# Fitting a nanobody to an acidic surface on a DUF1642 protein

A surface rich in carboxylates poses a chemical problem: acidic side chains are well hydrated, and a binder that covers them must compensate for the water it displaces. The target here, a DUF1642 domain-containing protein, presents such a site, with glutamates and aspartate scattered among aromatic and nonpolar residues on helices and loops. All structures and outcomes below reflect a computational model's judgement of the interface, not laboratory measurements.

Target sequence: MKNITQEYVDGIKKHDGFIVVKVPVVSEGVASWFEENKDNLGLEIWMYIYNFDKHKNECDSFCMFMNDKSGKQFETLVSMQYGYYVQKEVIE

Starting nanobody: QVQLQESGGGLVQAGGSLRLSCTTSGFPISYGRNSWFRQAPGEEREFVGAIYSFRGSTDYADSVKGRFTISRDNAKNTFYLQMNSLKTEDTAVYYCARRRRIGPGLYENVWGQGTQVTVSS

Backbone model:
């Protein structure tokens, strides 16, 4: 019977001990979805992707955000847990 | 049973204004996500904008930003689409919708019947 152990691997290290993160700027639709789902974020993201085809034909602003082929929507949603800006509509 | 009914459509000249209403029944308007979509002949339905229960915030498709405004009246169980500076390309059937979460990551819309908006030059 083999014993299972865990080895710590250091993350990205920053100068002077601070981690610099990019603070995301998101739409109201993304912010609304995040705030409704943040307590179970991993499952809600996974299930949204699993069910994505059911949303495509009635795609709202959050659906459009999730349809990002770069994959950066996942980085954005995860980083929103540490703070984010909401893009407001400006009437010109 | 949840039902939605649009009203206020009609013919308007370019540059004009029109206000659409969506009256709902079967649930309080203050819950959930309430949206406007539109569909021009031969095209897919496109998102116009939404009003969210979180903070009562709104967002809009780029094509209507600055011209369209969504609001709600909880006492009348009604939400509105105020359309200003209308263009001929805004001609479409406008639908209101309520998006419901029916499970983790799973949503469905309940749709109204649609109301025709025609913008003449």
């Amino acid at each position: 019977m083999k014993n299972i152990t865990q080895e710590y691997v250091d993350g990205i290290k920053k100068h002077d001990g601070f981690i610099v993160v990019k603070v995301p700027v998101v739409s109201e639709g993304v912010a609304s979805w995040f705030e409704e789902n943040k307590d179970n974020l991993g499952l809600e993201i996974w299930m949204y992707i699993y069910n994505f085809d059911k949303h495509k034909n009635e795609c709202d602003s959050f659906c459009m955000f999730m349809n990002d082929k770069s994959g950066k929507q996942f980085e954005t949603l995860v980083s929103m847990q540490y703070g984010y800006y909401v893009q407001k509509e400006v009437i010109e | 049973q949840v039902q939605l009914q649009e009203s206020g459509g009609g013919l308007v000249q370019a540059g004009g204004s029109l206000r659409l209403s969506c009256t709902t029944s079967g649930f309080p308007i203050s819950y959930g996500r309430n949206s406007w979509f539109r569909q021009a002949p031969g095209e897919e339905r496109e998102f116009v904008g939404a009003i969210y229960s979180f903070r009562g915030s709104t967002d809009y498709a780029d094509s209507v930003k600055g011209r369209f405004t969504i609001s709600r009246d909880n006492a009348k169980n009604t939400f509105y689409l105020q359309m200003n500076s209308l263009k001929t390309e805004d001609t479409a059937v406008y639908y209101c919708a309520r998006r419901r979460r029916i499970g983790p990551g799973l949503y469905e819309n309940v749709w109204g019947q649609g109301t025709q908006v025609t913008v003449s030059s």

Numbering is sequential along each chain and follows no antibody scheme. Each mutant is built on, and compared with, the running best, initially the starting nanobody.

## R55L

Binder R55, in CDR2, forms a salt bridge with target E28 but lies near the like charge of target K88. Leucine here is predicted to diminish binding. No reliable pose emerges, though losing the bridge plausibly outweighs any relief from repulsion.

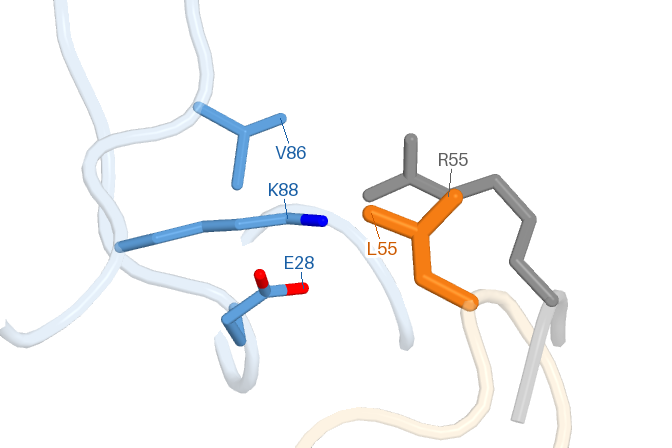
R55L is shown with the old side chain in gray, the new one in orange, and target E28, V86 and K88 in blue. Here and below, any dashes link polar atoms that lie close in one sampled model; a bond that most other predictions lack is treated as absent in the text.

## R55I

Isoleucine next replaces the same arginine, the partner of target E28. Predicted binding diminishes sharply. The placement is uncertain, but branching near the backbone may add strain to the cost of losing the charge.

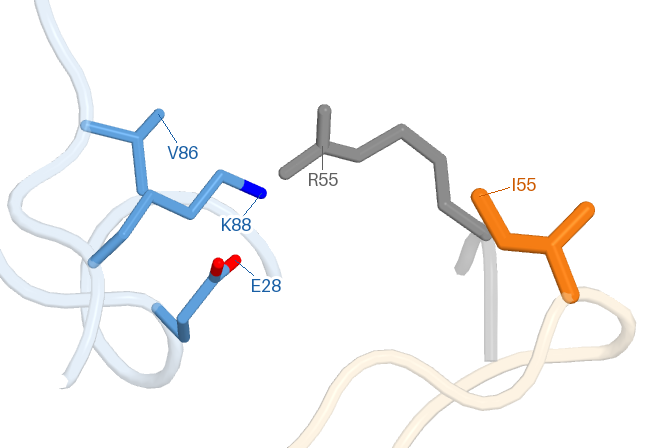
R55I is overlaid on the earlier pose beside target E28, V86 and K88.

## Y52H

In CDR2, binder Y52 rests against target E28, G29 and S32 and hydrogen-bonds to S61. Histidine leaves predicted binding essentially unchanged and is not kept. It touches and hydrogen-bonds to target S32, while binder R99 trades a bond to the target E58 backbone for a salt bridge with E36. These gains and losses may cancel.

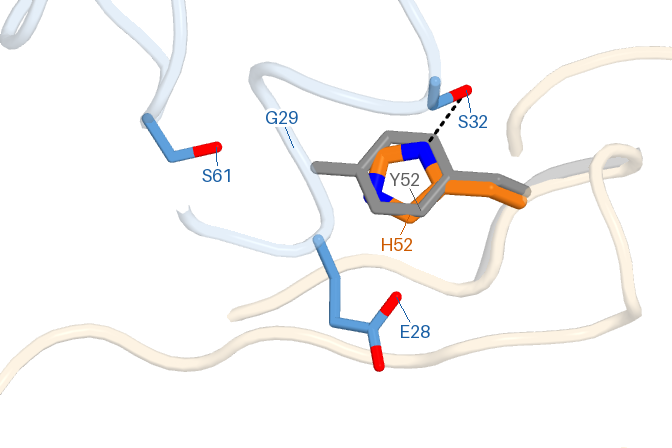
Y52H appears with target E28, G29, S32 and S61.

## G105M

Binder G105, in CDR3, hydrogen-bonds through its backbone to target E44, on a helix. Methionine is predicted to diminish binding greatly. The model finds no dependable arrangement, possibly because the loop needs glycine's small size or backbone freedom.

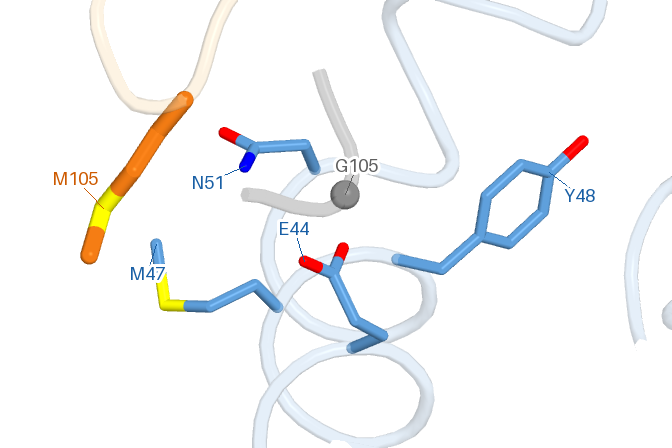
G105M is overlaid on the earlier pose near target E44, M47, Y48 and N51.

## D59I

Binder D59, in CDR2, touches target E28 and hydrogen-bonds to S61 and the G29 backbone. With isoleucine, binding is expected to diminish. The new contacts are unresolved, but a hydrocarbon side chain cannot accept those hydrogen bonds, which may explain the loss.

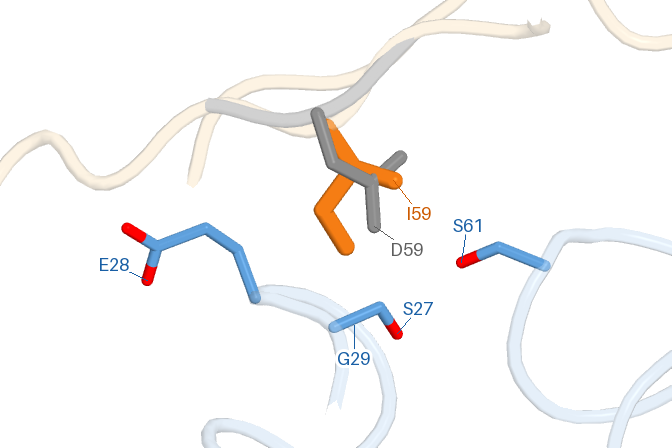
D59I is overlaid on the earlier pose with target S27, E28, G29 and S61.

## G105F

Phenylalanine replaces the binder glycine whose backbone bonds to target E44. The edit is predicted to diminish binding severely. Without a trustworthy pose, crowding of the target helix by the ring remains a conjecture.

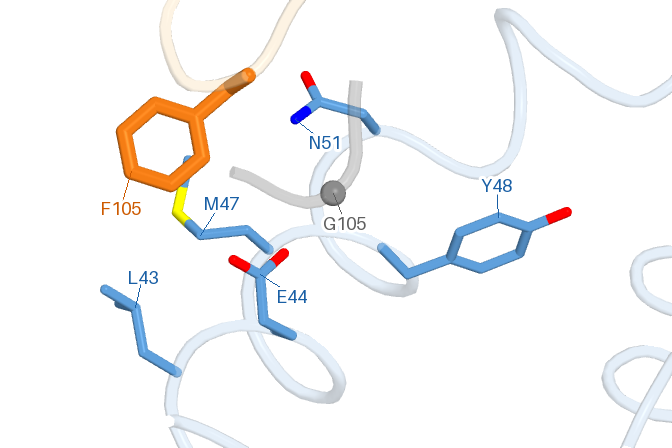
G105F is overlaid on the earlier pose beside target L43, E44, M47, Y48 and N51.

## D59H

Histidine takes the place of binder D59, which links target G29 and S61. Computed binding diminishes steeply, and the geometry is uncertain. Although polar, the ring probably cannot reproduce the bonds of a compact carboxylate.

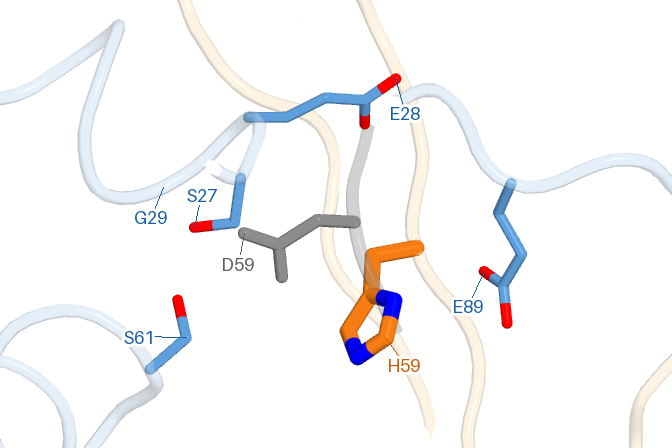
D59H appears with target S27, E28, G29, S61 and E89.

## S57D

Binder S57, in CDR2, lies against target E28 and hydrogen-bonds to it. Aspartate is predicted to diminish binding. No clear pose results, but exchanging a hydrogen-bond donor for a negative charge beside glutamate likely causes repulsion.

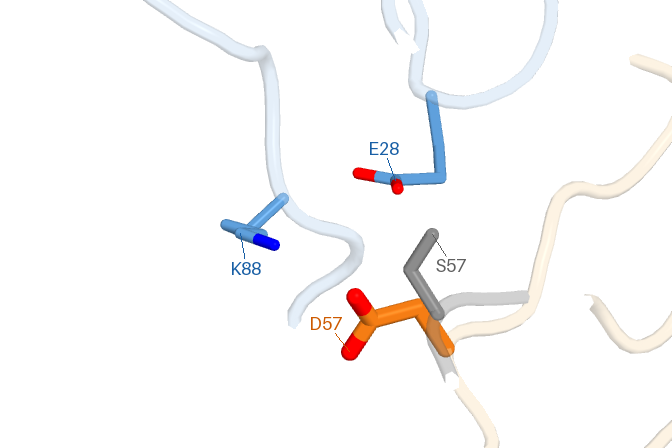
S57D is shown near target E28 and K88.

## G105H

This edit puts a polar ring at binder G105, the backbone partner of target E44. The model predicts greatly diminished binding and cannot place the mutant reliably. Polarity apparently does not make up for losing glycine. The starting nanobody remains the running best.

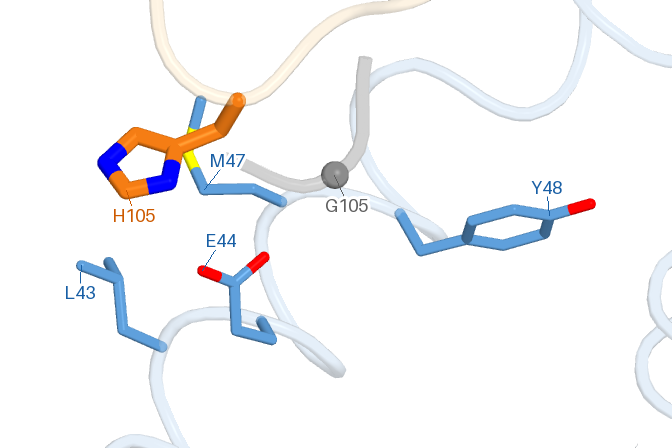
G105H is overlaid on the earlier pose with target L43, E44, M47 and Y48.

## Y31T

Binder Y31, in CDR1, makes no persistent contact with the target. Threonine is predicted to boost binding, and this mutant becomes the running best. T31 also lacks a steady contact, but binder L106 now meets target K54 and binder Y107 hydrogen-bonds to target N37, while binder R99 loses its bond to the target E58 backbone. The benefit seems indirect, perhaps arising as CDR3 resettles.

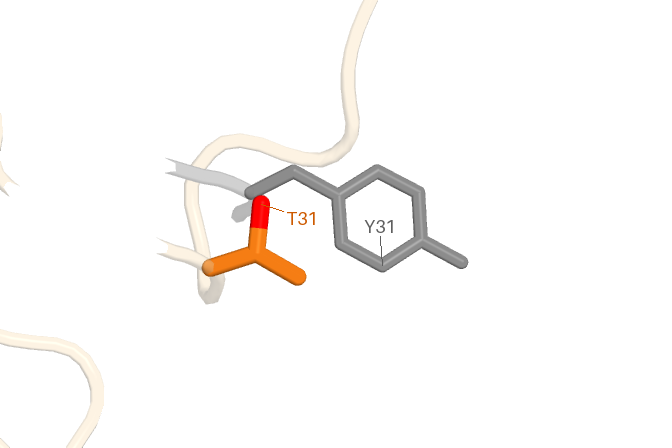
Y31T is shown with no target residue close enough to draw.

## I29L

Nearby, binder I29 likewise has no lasting target contact. Its isomer leucine makes no appreciable difference to predicted binding and is set aside. L29 gains no steady contact, and a salt bridge between binder R33 and target D60 disappears, apparently at little cost.

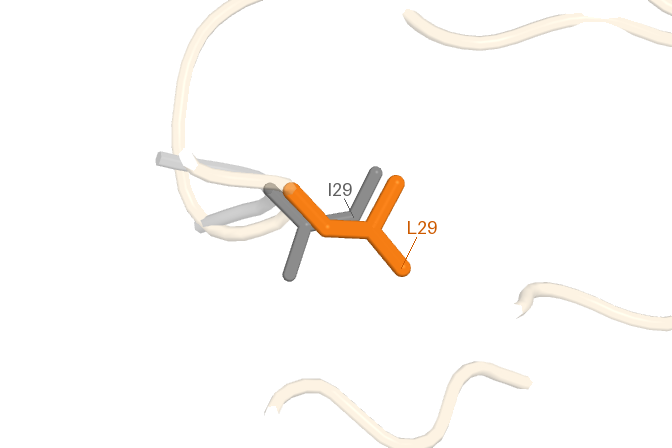
I29L is shown with no target residue within drawing range.

## N109H

In the running best, binder N109 of CDR3 only grazes target E58. Histidine diminishes predicted binding. It hydrogen-bonds to E58, but binder W111 loses its own bond there, and the backbone bond to target H55 passes from binder Y107 to G105. The larger ring may disturb its neighbours more than its new bond repays.

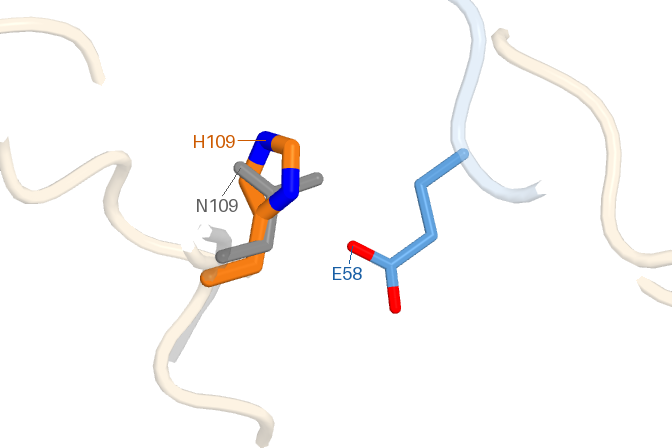
N109H appears beside target E58.

## S57G

Glycine removes the binder S57 side chain that touches and hydrogen-bonds to target E28. This is predicted to boost binding, so S57G joins Y31T in the running best. G57 scarcely reaches E28, while binder R55 gains contact with target V86. Extra room or flexibility may let CDR2 sit better, without the charge that aspartate introduces.

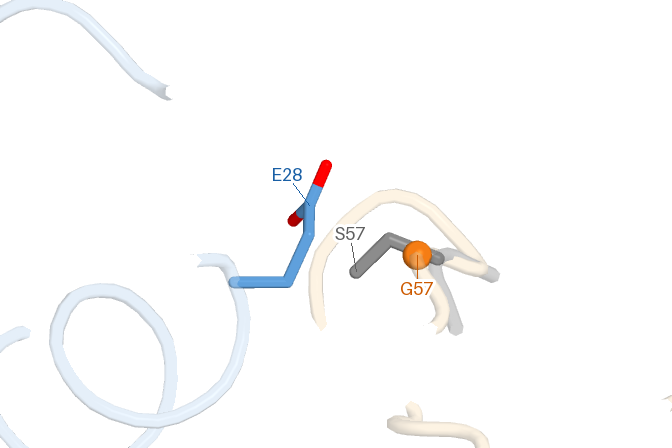
S57G is shown beside target E28.

## R55L revisited

Leucine again replaces binder R55, which now leans on target V86 as well as pairing with E28 near K88. Binding is predicted to diminish. L55 merely brushes K88. Elsewhere, binder R33 gains packing against target D60, and target E89 exchanges a bond to the binder G66 backbone for a salt bridge with K65. These shifts apparently cannot replace the arginine's contacts.

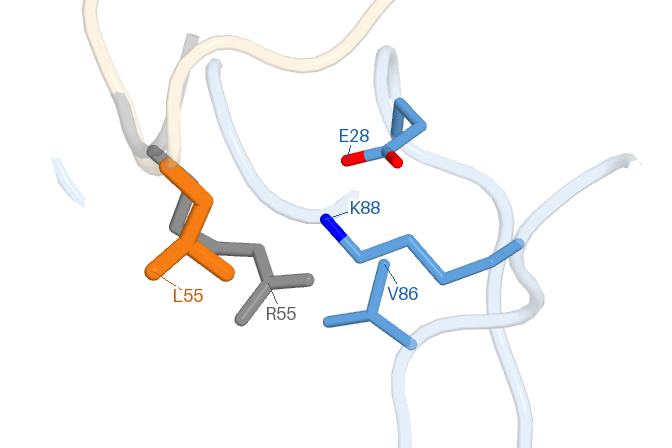
R55L appears with target E28, V86 and K88.

## G105P

Proline replaces binder G105, still bonded through its backbone to target E44. Modelled binding diminishes drastically. P105 meets target M47 and binder R101 bonds to target N37, but binder Y107 loses its hydrogen bonds to target W33 and H55 and its contact with Y48. Proline has no backbone NH to donate, and its rigidity probably distorts the loop.

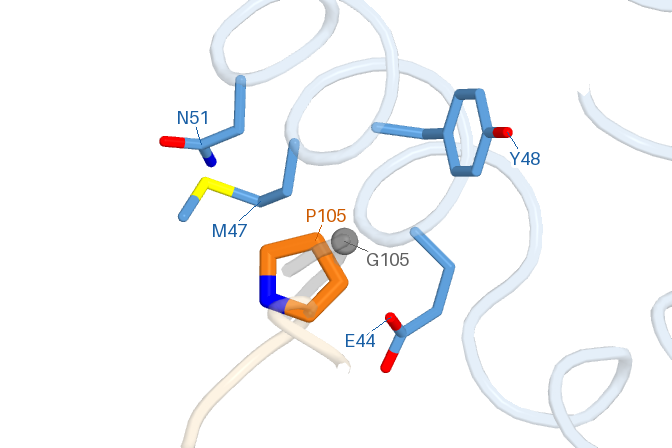
G105P is shown with target E44, M47, Y48 and N51.

## G105Y

Tyrosine is substituted for the same glycine opposite target E44. It is predicted to diminish binding. The ring lies against target L43, E44 and M47, yet binder R101 loses its salt bridge to target E44, binder P104 its contact with M47, and binder Y107 its bond to W33. The added bulk seems to fit only at its neighbours' expense.

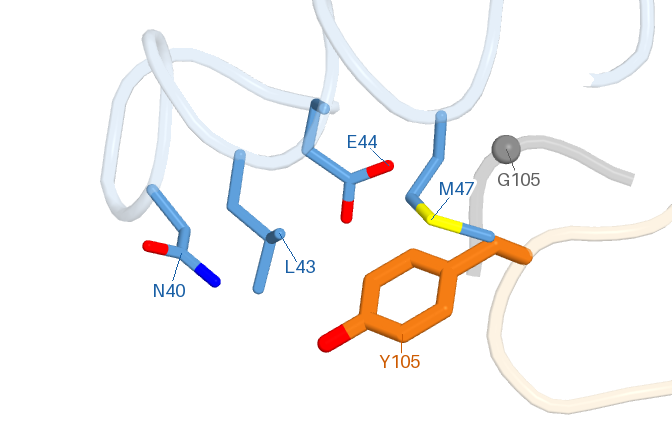
G105Y appears near target N40, L43, E44 and M47, with the old binder overlaid on the new pose.

## R33Q

Binder R33, in CDR1, forms a salt bridge with target D60. Glutamine is predicted to boost binding and is carried forward. Q33 hydrogen-bonds to D60, while the bonds from binder Y52 to target S61 and from binder G66 to target E89 disappear. The contacts alone do not explain the gain, although a neutral amide may be cheaper to bury than arginine.

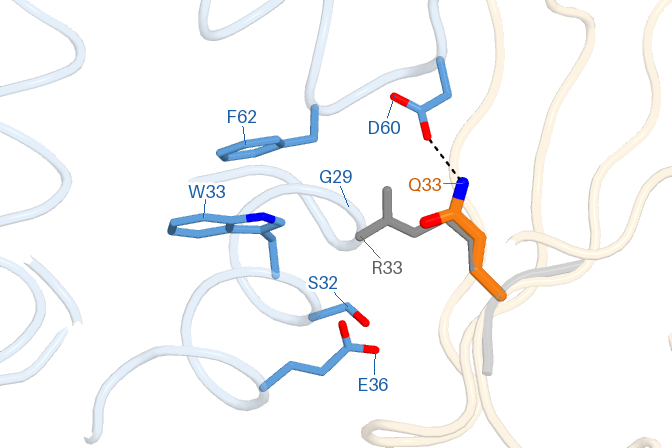
R33Q is shown with target G29, S32, W33, E36, D60 and F62.

## The resulting design

The best design overall combines Y31T, R33Q and S57G. Together these edits are predicted to boost binding greatly over the start, and the interface is modelled with confidence.

Final sequence: QVQLQESGGGLVQAGGSLRLSCTTSGFPISTGQNSWFRQAPGEEREFVGAIYSFRGGTDYADSVKGRFTISRDNAKNTFYLQMNSLKTEDTAVYYCARRRRIGPGLYENVWGQGTQVTVSS

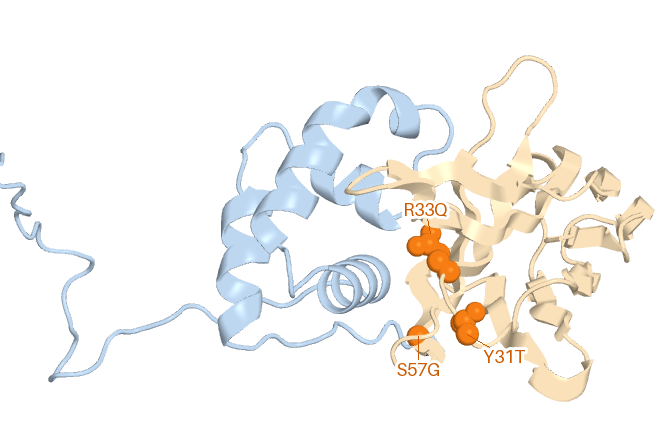
The final complex is shown with the target in pale blue, the binder in pale orange, and side chains differing from the start as orange spheres.

## What this target wants from a binder

The predictions favor charge in particular places. Binder R55, which pairs with target E28 and touches V86, is preferred to leucine or isoleucine, whereas neutral glutamine at position 33 outperforms arginine opposite target D60. Even on this acidic surface, binder D59 is favored over isoleucine or histidine, probably because it accepts hydrogen bonds from target G29 and S61. Aspartate at binder position 57, beside target E28, is best avoided.

Small residues are favored elsewhere in the binder: threonine at 31, glycine at 57, asparagine over histidine at 109, and especially glycine at 105, where every replacement tried diminishes predicted binding. Position 52 accepts tyrosine or histidine.

The remaining interface is inferred from modelled contacts alone, since these positions are never edited. Binder R99, R101 and K65 pair with target E36, E44 and E89, respectively. Binder F37 and F47 cover the target stretch from E58 to M64, binder F54 lies along the helix at S32, and binder P104 and L106 meet the helix bearing M47 and N51. Binder Y107 sits among target W33, Y48 and H55. Overall, the predictions favor keeping this arrangement of paired charges and nonpolar contacts, and avoiding edits that gain a local contact by unsettling CDR3.